Scientist: The target is a DUF370 domain-containing protein from Bacillaceae: MYLHIGEDILVKTDEVIAILDKQILQSSFIMREFLDRKKEMTVNLAKGSIKSIVVTNKHIYYSPLASVTLKKRSQQKTILINGS

The starting nanobody, numbered sequentially like the target: QVQLVESGGGSVQAGGSLRLSCAASGQSLSRLSTGWFRQAPGKEREGVAALQAQLDYTYYADSVKGRFTVSLDNAKNTVYLQMNSLKPEDTALYYCAASKRLSFGDLKPSAYDYWGQGTQVTVSA

The two are predicted to dock like this:
Amino acid sequence: MYLHIGEDILVKTDEVIAILDKQILQSSFIMREFLDRKKEMTVNLAKGSIKSIVVTNKHIYYSPLASVTLKKRSQQKTILINGS
Amino acid sequence: QVQLVESGGGSVQAGGSLRLSCAASGQSLSRLSTGWFRQAPGKEREGVAALQAQLDYTYYADSVKGRFTVSLDNAKNTVYLQMNSLKPEDTALYYCAASKRLSFGDLKPSAYDYWGQGTQVTVSA
């Protein structure tokens, strides 16, 4: 199953380690350090505002799509069954 | 290739305000990570504030939080440091810095690739 994360980029949902809201950068020194150490693996998909960060095995994506939107897409059928 | 030019430094009495400007050429600051650093004589360069516009990210050193504000004017491709309630301890040479990658660095100079020449701020008691 594939997750669309912006700019026509698809990632396999089972390769997604985390979907983070950009606000994590304000509150987590450890996350900022992690992202800085992995900056060579980053792909900026946003032309304007970045709203989420998608961590995978191979790349870290800065996505213009909200983290809530991406989480819902990754759990689309499960969310319909469980009721939001 | 990013070139950074600071301006707006000067002398002010304690409690006063100054606004520093950092004009960029070569690339848009809206897609860069930017920061302000300062160095007092005999001390190491220390980070003051950081900004990344795409992330709506700002970060301040504890010593300036609540007194200093970093901002970006996209039209002028200029980042500002508004410095209020200045103290003699704020006296230093202030530098603007930038990185092409989305870098936070937690105000570490090593996170930035491009540097301005600095502008002097002197705060008298």

Every structure and binding effect here is predicted, and none of these binders has been made or tested.

In terms of binding, is the nanobody with Gln54Leu, Thr58Arg and Arg101Gly an improvement or a regression?

Colleague: A large predicted regression, with no reliable pose. In CDR2, Gln54 hydrogen-bonds to target Asn44 and the backbone of Ala46 and Gly48, which leucine's side chain cannot do. Glycine also removes the salt bridge from Arg101, in CDR3, to target Glu40. Either loss could matter, as could crowding at 58, whose backbone bonds to target Gln26.

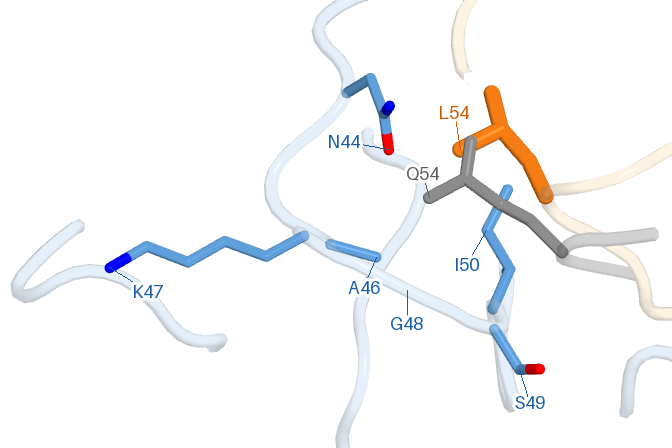
Gln54Leu beside target Asn44 and Ala46 to Ile50, with the old side chain gray, the new one orange and target residues blue. These views use one predicted model apiece and draw its polar contacts as dashes; the discussion ignores those that don't recur across predictions.

Scientist: Imagine the parent, our best design so far, with Leu102Ile, Phe104Glu and Lys108Asp. How would its affinity compare?

Colleague: Much lower predicted affinity, again without a dependable pose. In the parent's CDR3, Leu102 touches target Tyr62, Lys108 has no steady partner, and Phe104 lies against target Leu25, Arg32, Leu35 and Asp36. Glutamate may suit those leucines and that aspartate poorly, though its effect isn't isolated.

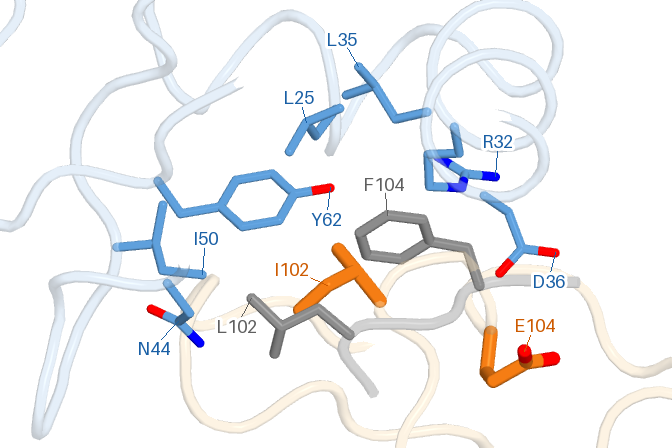
Phe104Glu and Leu102Ile near target Leu25, Leu35, Asp36 and Tyr62.

Scientist: Are Thr58Ser, Leu102Tyr and Asp106Gly predicted to strengthen or weaken binding?

Colleague: Predicted to weaken it. Tyr102 keeps the contact with target Tyr62, reaches Ile50 and hydrogen-bonds to Asn44, while Gly106 removes a negative charge near target Glu33. Those changes look helpful, but Ser58 loses the backbone bond to target Gln26, which may offset them.

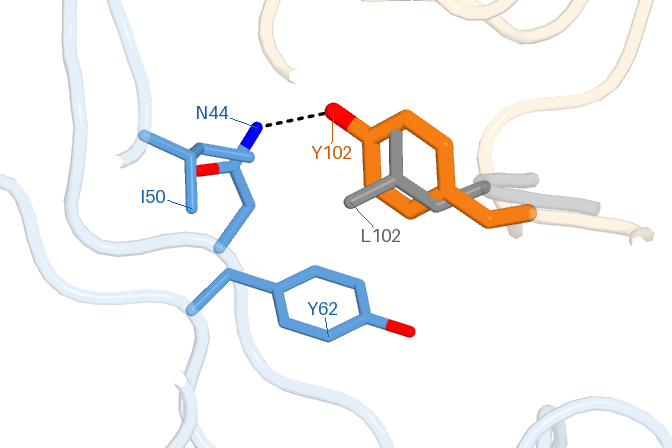
Leu102Tyr beside target Asn44, Ile50 and Tyr62.

Scientist: Do Tyr59Lys, Leu102Val and Asp106Arg make an improvement or a regression?

Colleague: A predicted regression. Val102 touches target Asn44 as well as Tyr62, and Arg106 forms a salt bridge with target Asp36. In CDR2, Tyr59 grazed target Arg32, whereas Lys59 finds no steady partner. Losing that ring may cost something, but the contacts don't settle it.

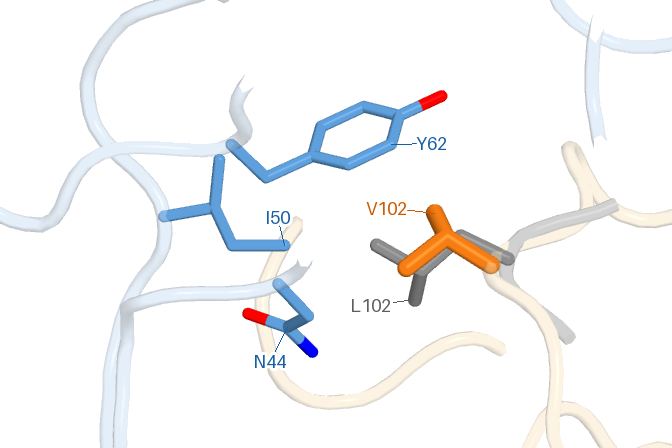
Leu102Val beside target Asn44, Ile50 and Tyr62.

Scientist: Suppose the only edit is Tyr57Val. How would affinity compare?

Colleague: It is predicted to be much lower. Tyr57, in CDR2, rests on target Leu25, Gln26 and Arg32, and the shorter valine only brushes the first two. Binder Arg101 also loses its salt bridge, and Phe104 its backbone bond to target Asp36, suggesting that the ring helps seat the wider interface.

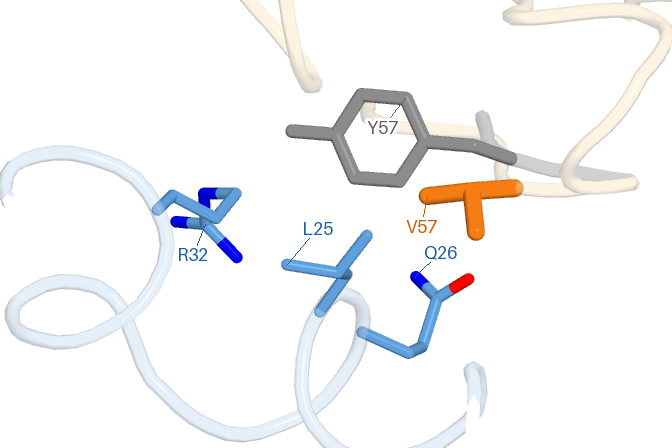
Tyr57Val beside target Leu25, Gln26 and Arg32.

Scientist: Would Leu55Glu strengthen or weaken binding?

Colleague: It is predicted to weaken it greatly. Leu55, in CDR2, sits against target Leu25 and Ile50. Glutamate keeps those contacts and adds a salt bridge to target Lys22 and hydrogen bonds, although binder Phe104 loses its backbone bond. Stripping water from a polar group in this greasy spot probably costs more than the new bonds repay.

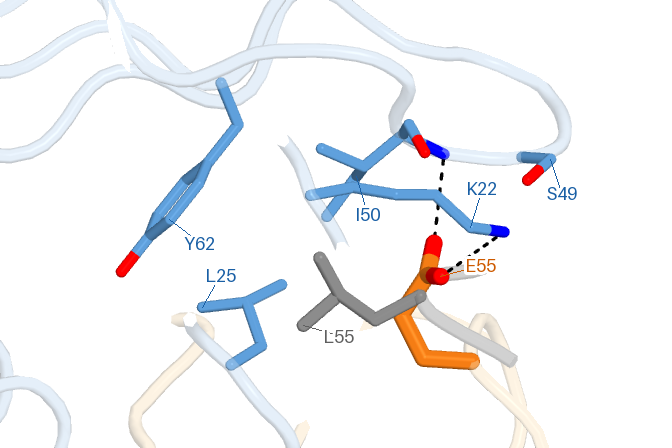
Leu55Glu among target Lys22, Leu25 and Ile50.

Scientist: Is Tyr59Trp an improvement or a regression?

Colleague: A predicted improvement, so it enters the parent. Tyrosine only skimmed target Arg32, and tryptophan has no steady target contact here. Binder Arg101 gains a hydrogen bond to the backbone of target Thr42. The larger ring may act indirectly, but its own contacts don't explain the gain.

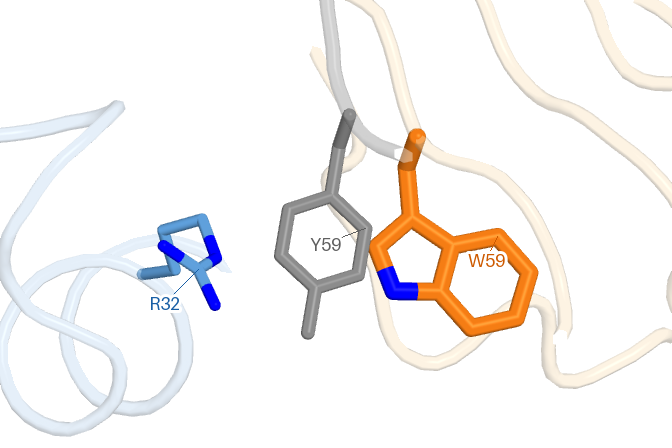
Tyr59Trp near target Arg32.

Scientist: Picture this new parent with Leu55Gln. What happens to affinity?

Colleague: Predicted affinity falls sharply, and no reliable pose emerges. Glutamine is uncharged, so charge alone can't account for both results at 55. The likelier lesson is that target Leu25 and Ile50 favor a hydrophobic neighbor.

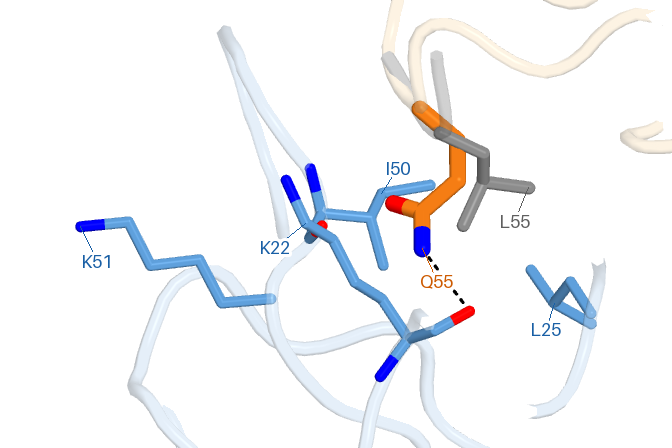
Leu55Gln near target Lys22, Leu25 and Ile50.

Scientist: Do Gln54Leu, Tyr57Phe and Trp59Tyr strengthen or weaken binding?

Colleague: They are predicted to weaken it greatly, leaving the pose uncertain. Leucine again removes the side-chain hydrogen bonds at 54. Phenylalanine lacks the hydroxyl of Tyr57, which in this parent hydrogen-bonds to target Arg32, and Trp59Tyr undoes the previous gain. All three could contribute.

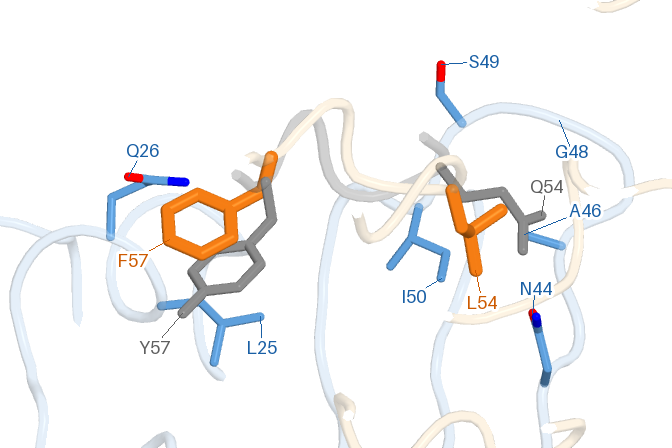
Gln54Leu and Tyr57Phe laid onto the parent's pose, near target Gln26, Asn44 and Ile50.

Scientist: Improvement or regression with Ser99Thr, Ser103Thr and Asp106Leu, all in CDR3?

Colleague: A large predicted regression. Thr103 turns a glancing contact with target Asp36 into a hydrogen bond, but positions 99 and 106 lose their faint contacts with target Lys39 and Phe29. Binder Tyr57 loses its bond to target Arg32, and Arg101 its salt bridge. A shift in the loop may be responsible.

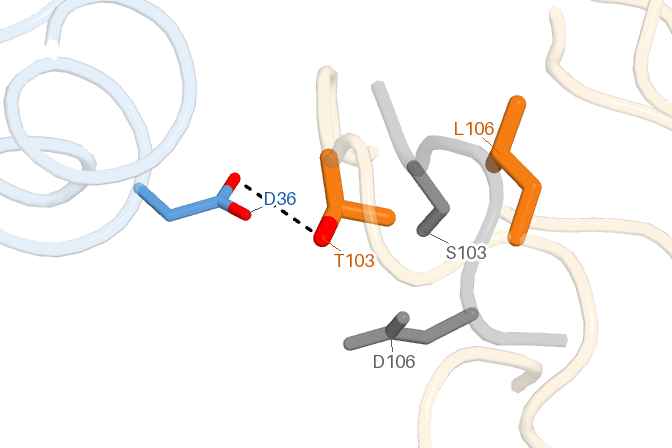
Asp106Leu and Ser103Thr near target Asp36, with the parent laid onto the new pose.

Scientist: Imagine Gln54His, Arg101Gln and Phe104Asp together. How would affinity compare?

Colleague: Far lower in the prediction, with no trustworthy pose. Histidine may not reproduce the hydrogen-bond geometry of Gln54, glutamine cannot form a salt bridge with target Glu40, and aspartate brings a like charge toward target Asp36. Their effects can't be separated.

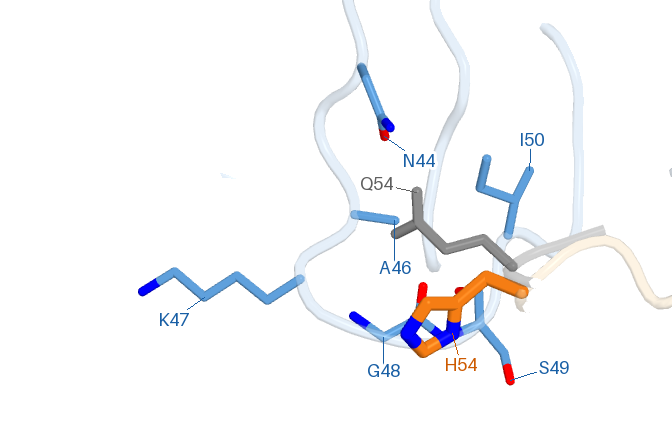
Gln54His laid onto the parent's pose, beside target Asn44 and Ala46 to Ile50.

Scientist: Are Asp56Leu, Phe104Ile and Ala111Ser expected to strengthen or weaken binding?

Colleague: To weaken it greatly, and the modelled pose is unreliable. Asp56 lay at the edge of target Lys22 and Gln26, and the backbone of Ala111 bonded to target Lys39. Isoleucine keeps 104 hydrophobic but changes its shape. The contacts don't identify a cause.

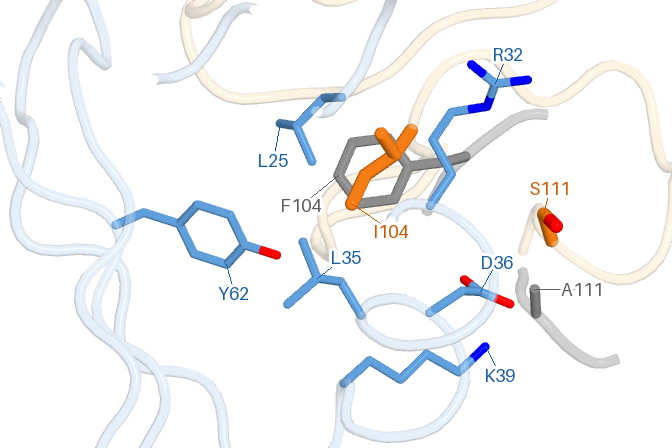
Phe104Ile and Ala111Ser near target Leu25, Leu35, Asp36 and Lys39.

Scientist: Are Gln54Phe, Tyr57Trp and Arg101Tyr an improvement or a regression?

Colleague: A large predicted regression, without a settled pose. Phenylalanine cannot make the side-chain bonds of Gln54, tyrosine lacks the charge that pairs with target Glu40, and tryptophan may fit differently against target Gln26 and Arg32. Added aromatic surface apparently doesn't compensate.

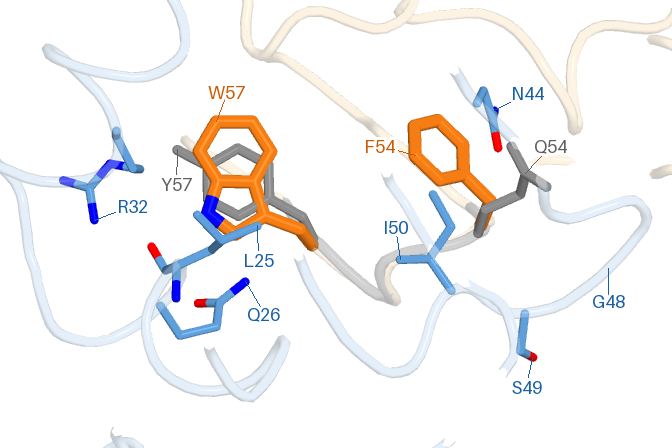
Gln54Phe and Tyr57Trp laid onto the parent's pose, near target Gln26, Arg32, Asn44 and Ile50.

Scientist: How would affinity compare with Arg101Leu, Phe104Gln and Asp106Asn?

Colleague: Lower predicted affinity. Leu101 touches target Asp36 but gives up arginine's bonds to Glu40 and Thr42. Gln104 keeps none of phenylalanine's contacts. Asn106 settles against target Phe29, which seems too little to make up for those losses.

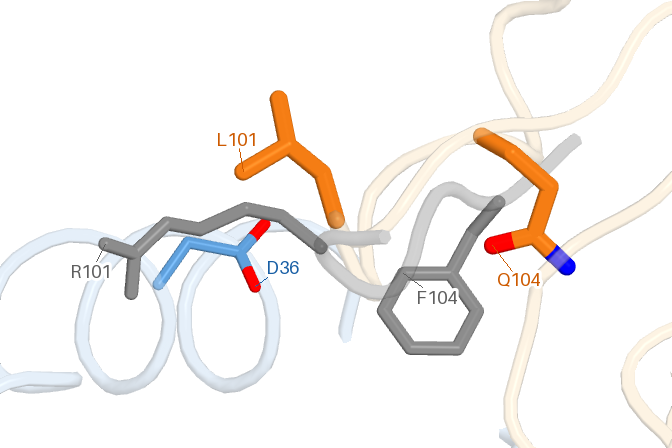
Phe104Gln and Arg101Leu near target Asp36, with the parent laid onto the new pose.

Scientist: Do Asp56Glu, Leu102Val and Ser103Thr strengthen or weaken binding?

Colleague: They are predicted to strengthen it, and all three join the parent. Where aspartate barely reached, the longer Glu56 forms a salt bridge with target Lys22, and its backbone bonds to Gln26. Val102 stays on target Tyr62, and Thr103 hydrogen-bonds to Asp36. The credit can't be divided, and the last two edits also appeared in weaker variants.

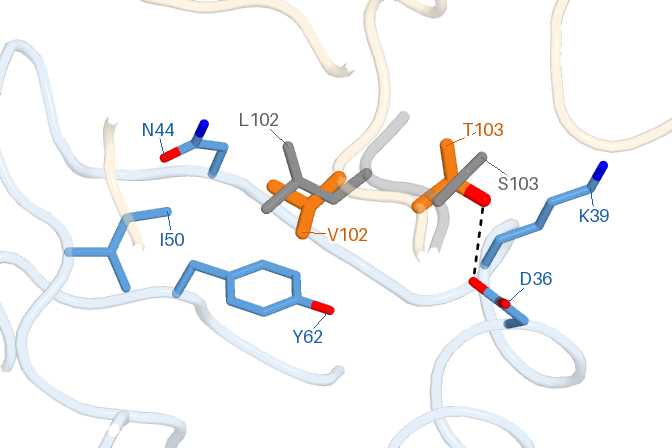
Leu102Val and Ser103Thr near target Asp36, Asn44 and Tyr62.

Scientist: Improvement or regression with Gln52Glu, Phe104Pro and Asp106Asn?

Colleague: A predicted improvement, and these carry forward too. Position 52 has no steady contact before or after. Pro104 keeps only target Leu25 of phenylalanine's partners, while Asn106 trades a salt bridge with target Arg32 for a hydrogen bond to Asp36. Binder Leu55 and Tyr57 gain contacts with target Lys22, though Glu56 loses its salt bridge. Proline may stiffen CDR3 helpfully, but no variant isolates it.

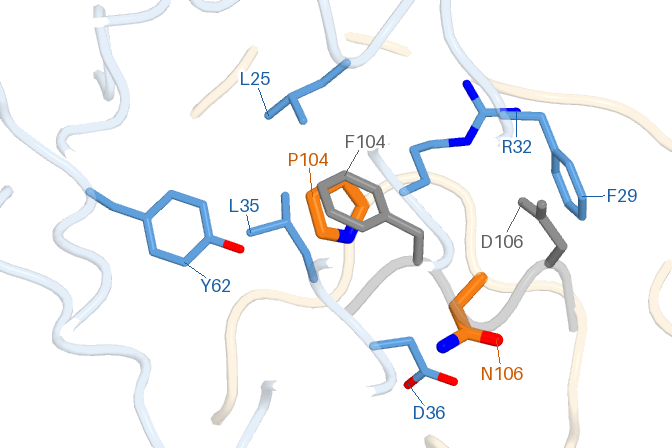
Phe104Pro and Asp106Asn near target Leu25, Arg32 and Asp36.

Scientist: Imagine that parent with Leu55Tyr, Tyr57Arg and Pro104Gly. How would affinity compare?

Colleague: Much lower predicted affinity, with no reliable pose. Tyrosine may crowd the space Leu55 fills by target Leu25 and Ile50. Arginine replaces the ring lying on target Lys22, Gln23 and Gln26 with a positive charge, and glycine could loosen CDR3.

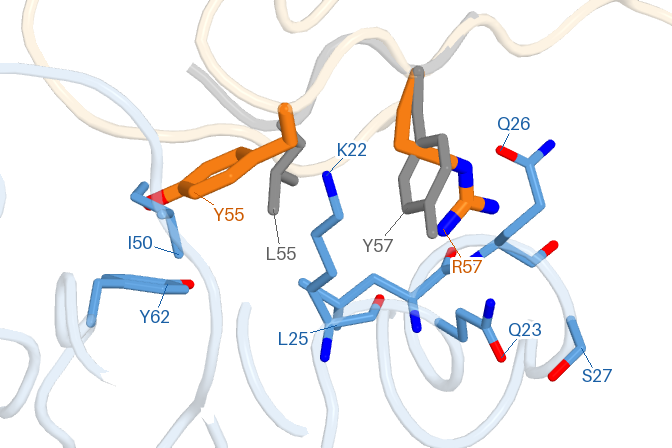
Leu55Tyr and Tyr57Arg laid onto the parent's pose, near target Lys22, Leu25, Gln26 and Ile50.

Scientist: Would Arg31Phe, Tyr57Trp and Arg101Thr strengthen or weaken binding?

Colleague: They are predicted to weaken it greatly. In CDR1, Phe31 still touches target Lys47 but loses arginine's bonds to the Ala46 and Lys47 backbone. Trp57 moves off target Lys22 and Gln23 toward Leu25, and Thr101 touches Lys39 without the Glu40 salt bridge. Packing survives, so the lost polar bonds probably matter.

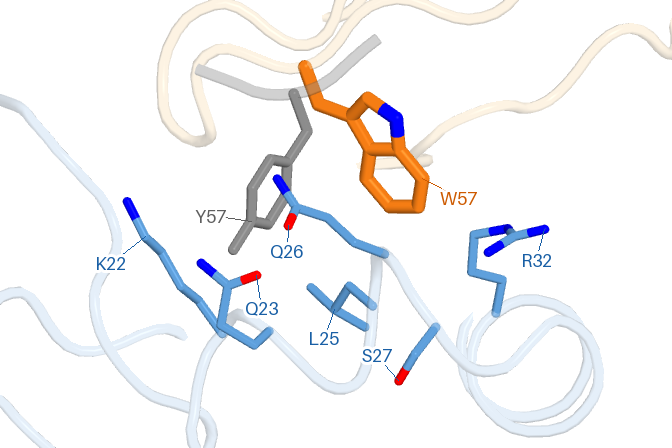
Tyr57Trp near target Lys22, Gln23, Leu25 and Gln26.

Scientist: Which design is best overall?

Colleague: The parent carrying Gln52Glu, Asp56Glu, Tyr59Trp, Leu102Val, Ser103Thr, Phe104Pro and Asp106Asn. It is predicted to bind far better than the start, with a confidently modelled interface: QVQLVESGGGSVQAGGSLRLSCAASGQSLSRLSTGWFRQAPGKEREGVAALEAQLEYTWYADSVKGRFTVSLDNAKNTVYLQMNSLKPEDTALYYCAASKRVTPGNLKPSAYDYWGQGTQVTVSA

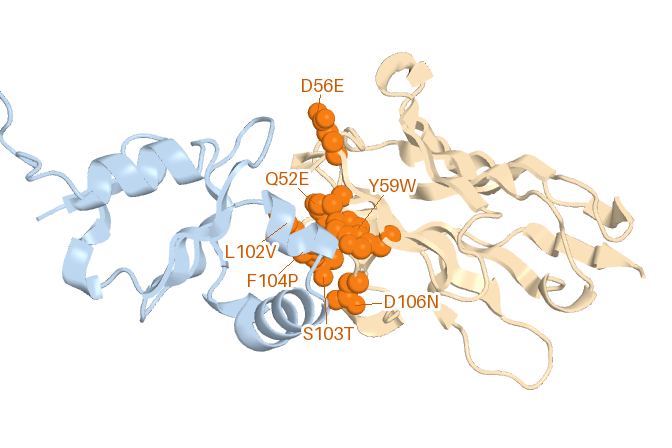
The final complex, with the target pale blue, the binder pale orange and side chains that differ from the start as orange spheres.

Scientist: What does this target want from a binder?

Colleague: The predictions favor hydrophobic packing flanked by well-placed polar bonds. Single edits give the clearest evidence, supporting leucine at 55 against target Leu25 and Ile50, tyrosine at 57 by Gln26, and tryptophan at 59, which in the final design lies on target Leu25, Gln26 and Arg32.

Combined edits suggest keeping Gln54 and Arg31 to hydrogen-bond with the target's Ala46 to Ile50 loop, and Arg101 to pair with target Glu40. Binder Val102 covers target Ile50 and Tyr62, and Pro104 shows that 104 needn't be aromatic. Binder Asn106 and Lys108 supply a hydrogen-bond donor and a positive charge for target Asp36.

The predictions disfavor polar side chains at 55, a small one at 57 and, less certainly, acids at 104 or replacing Gln54 or Arg101.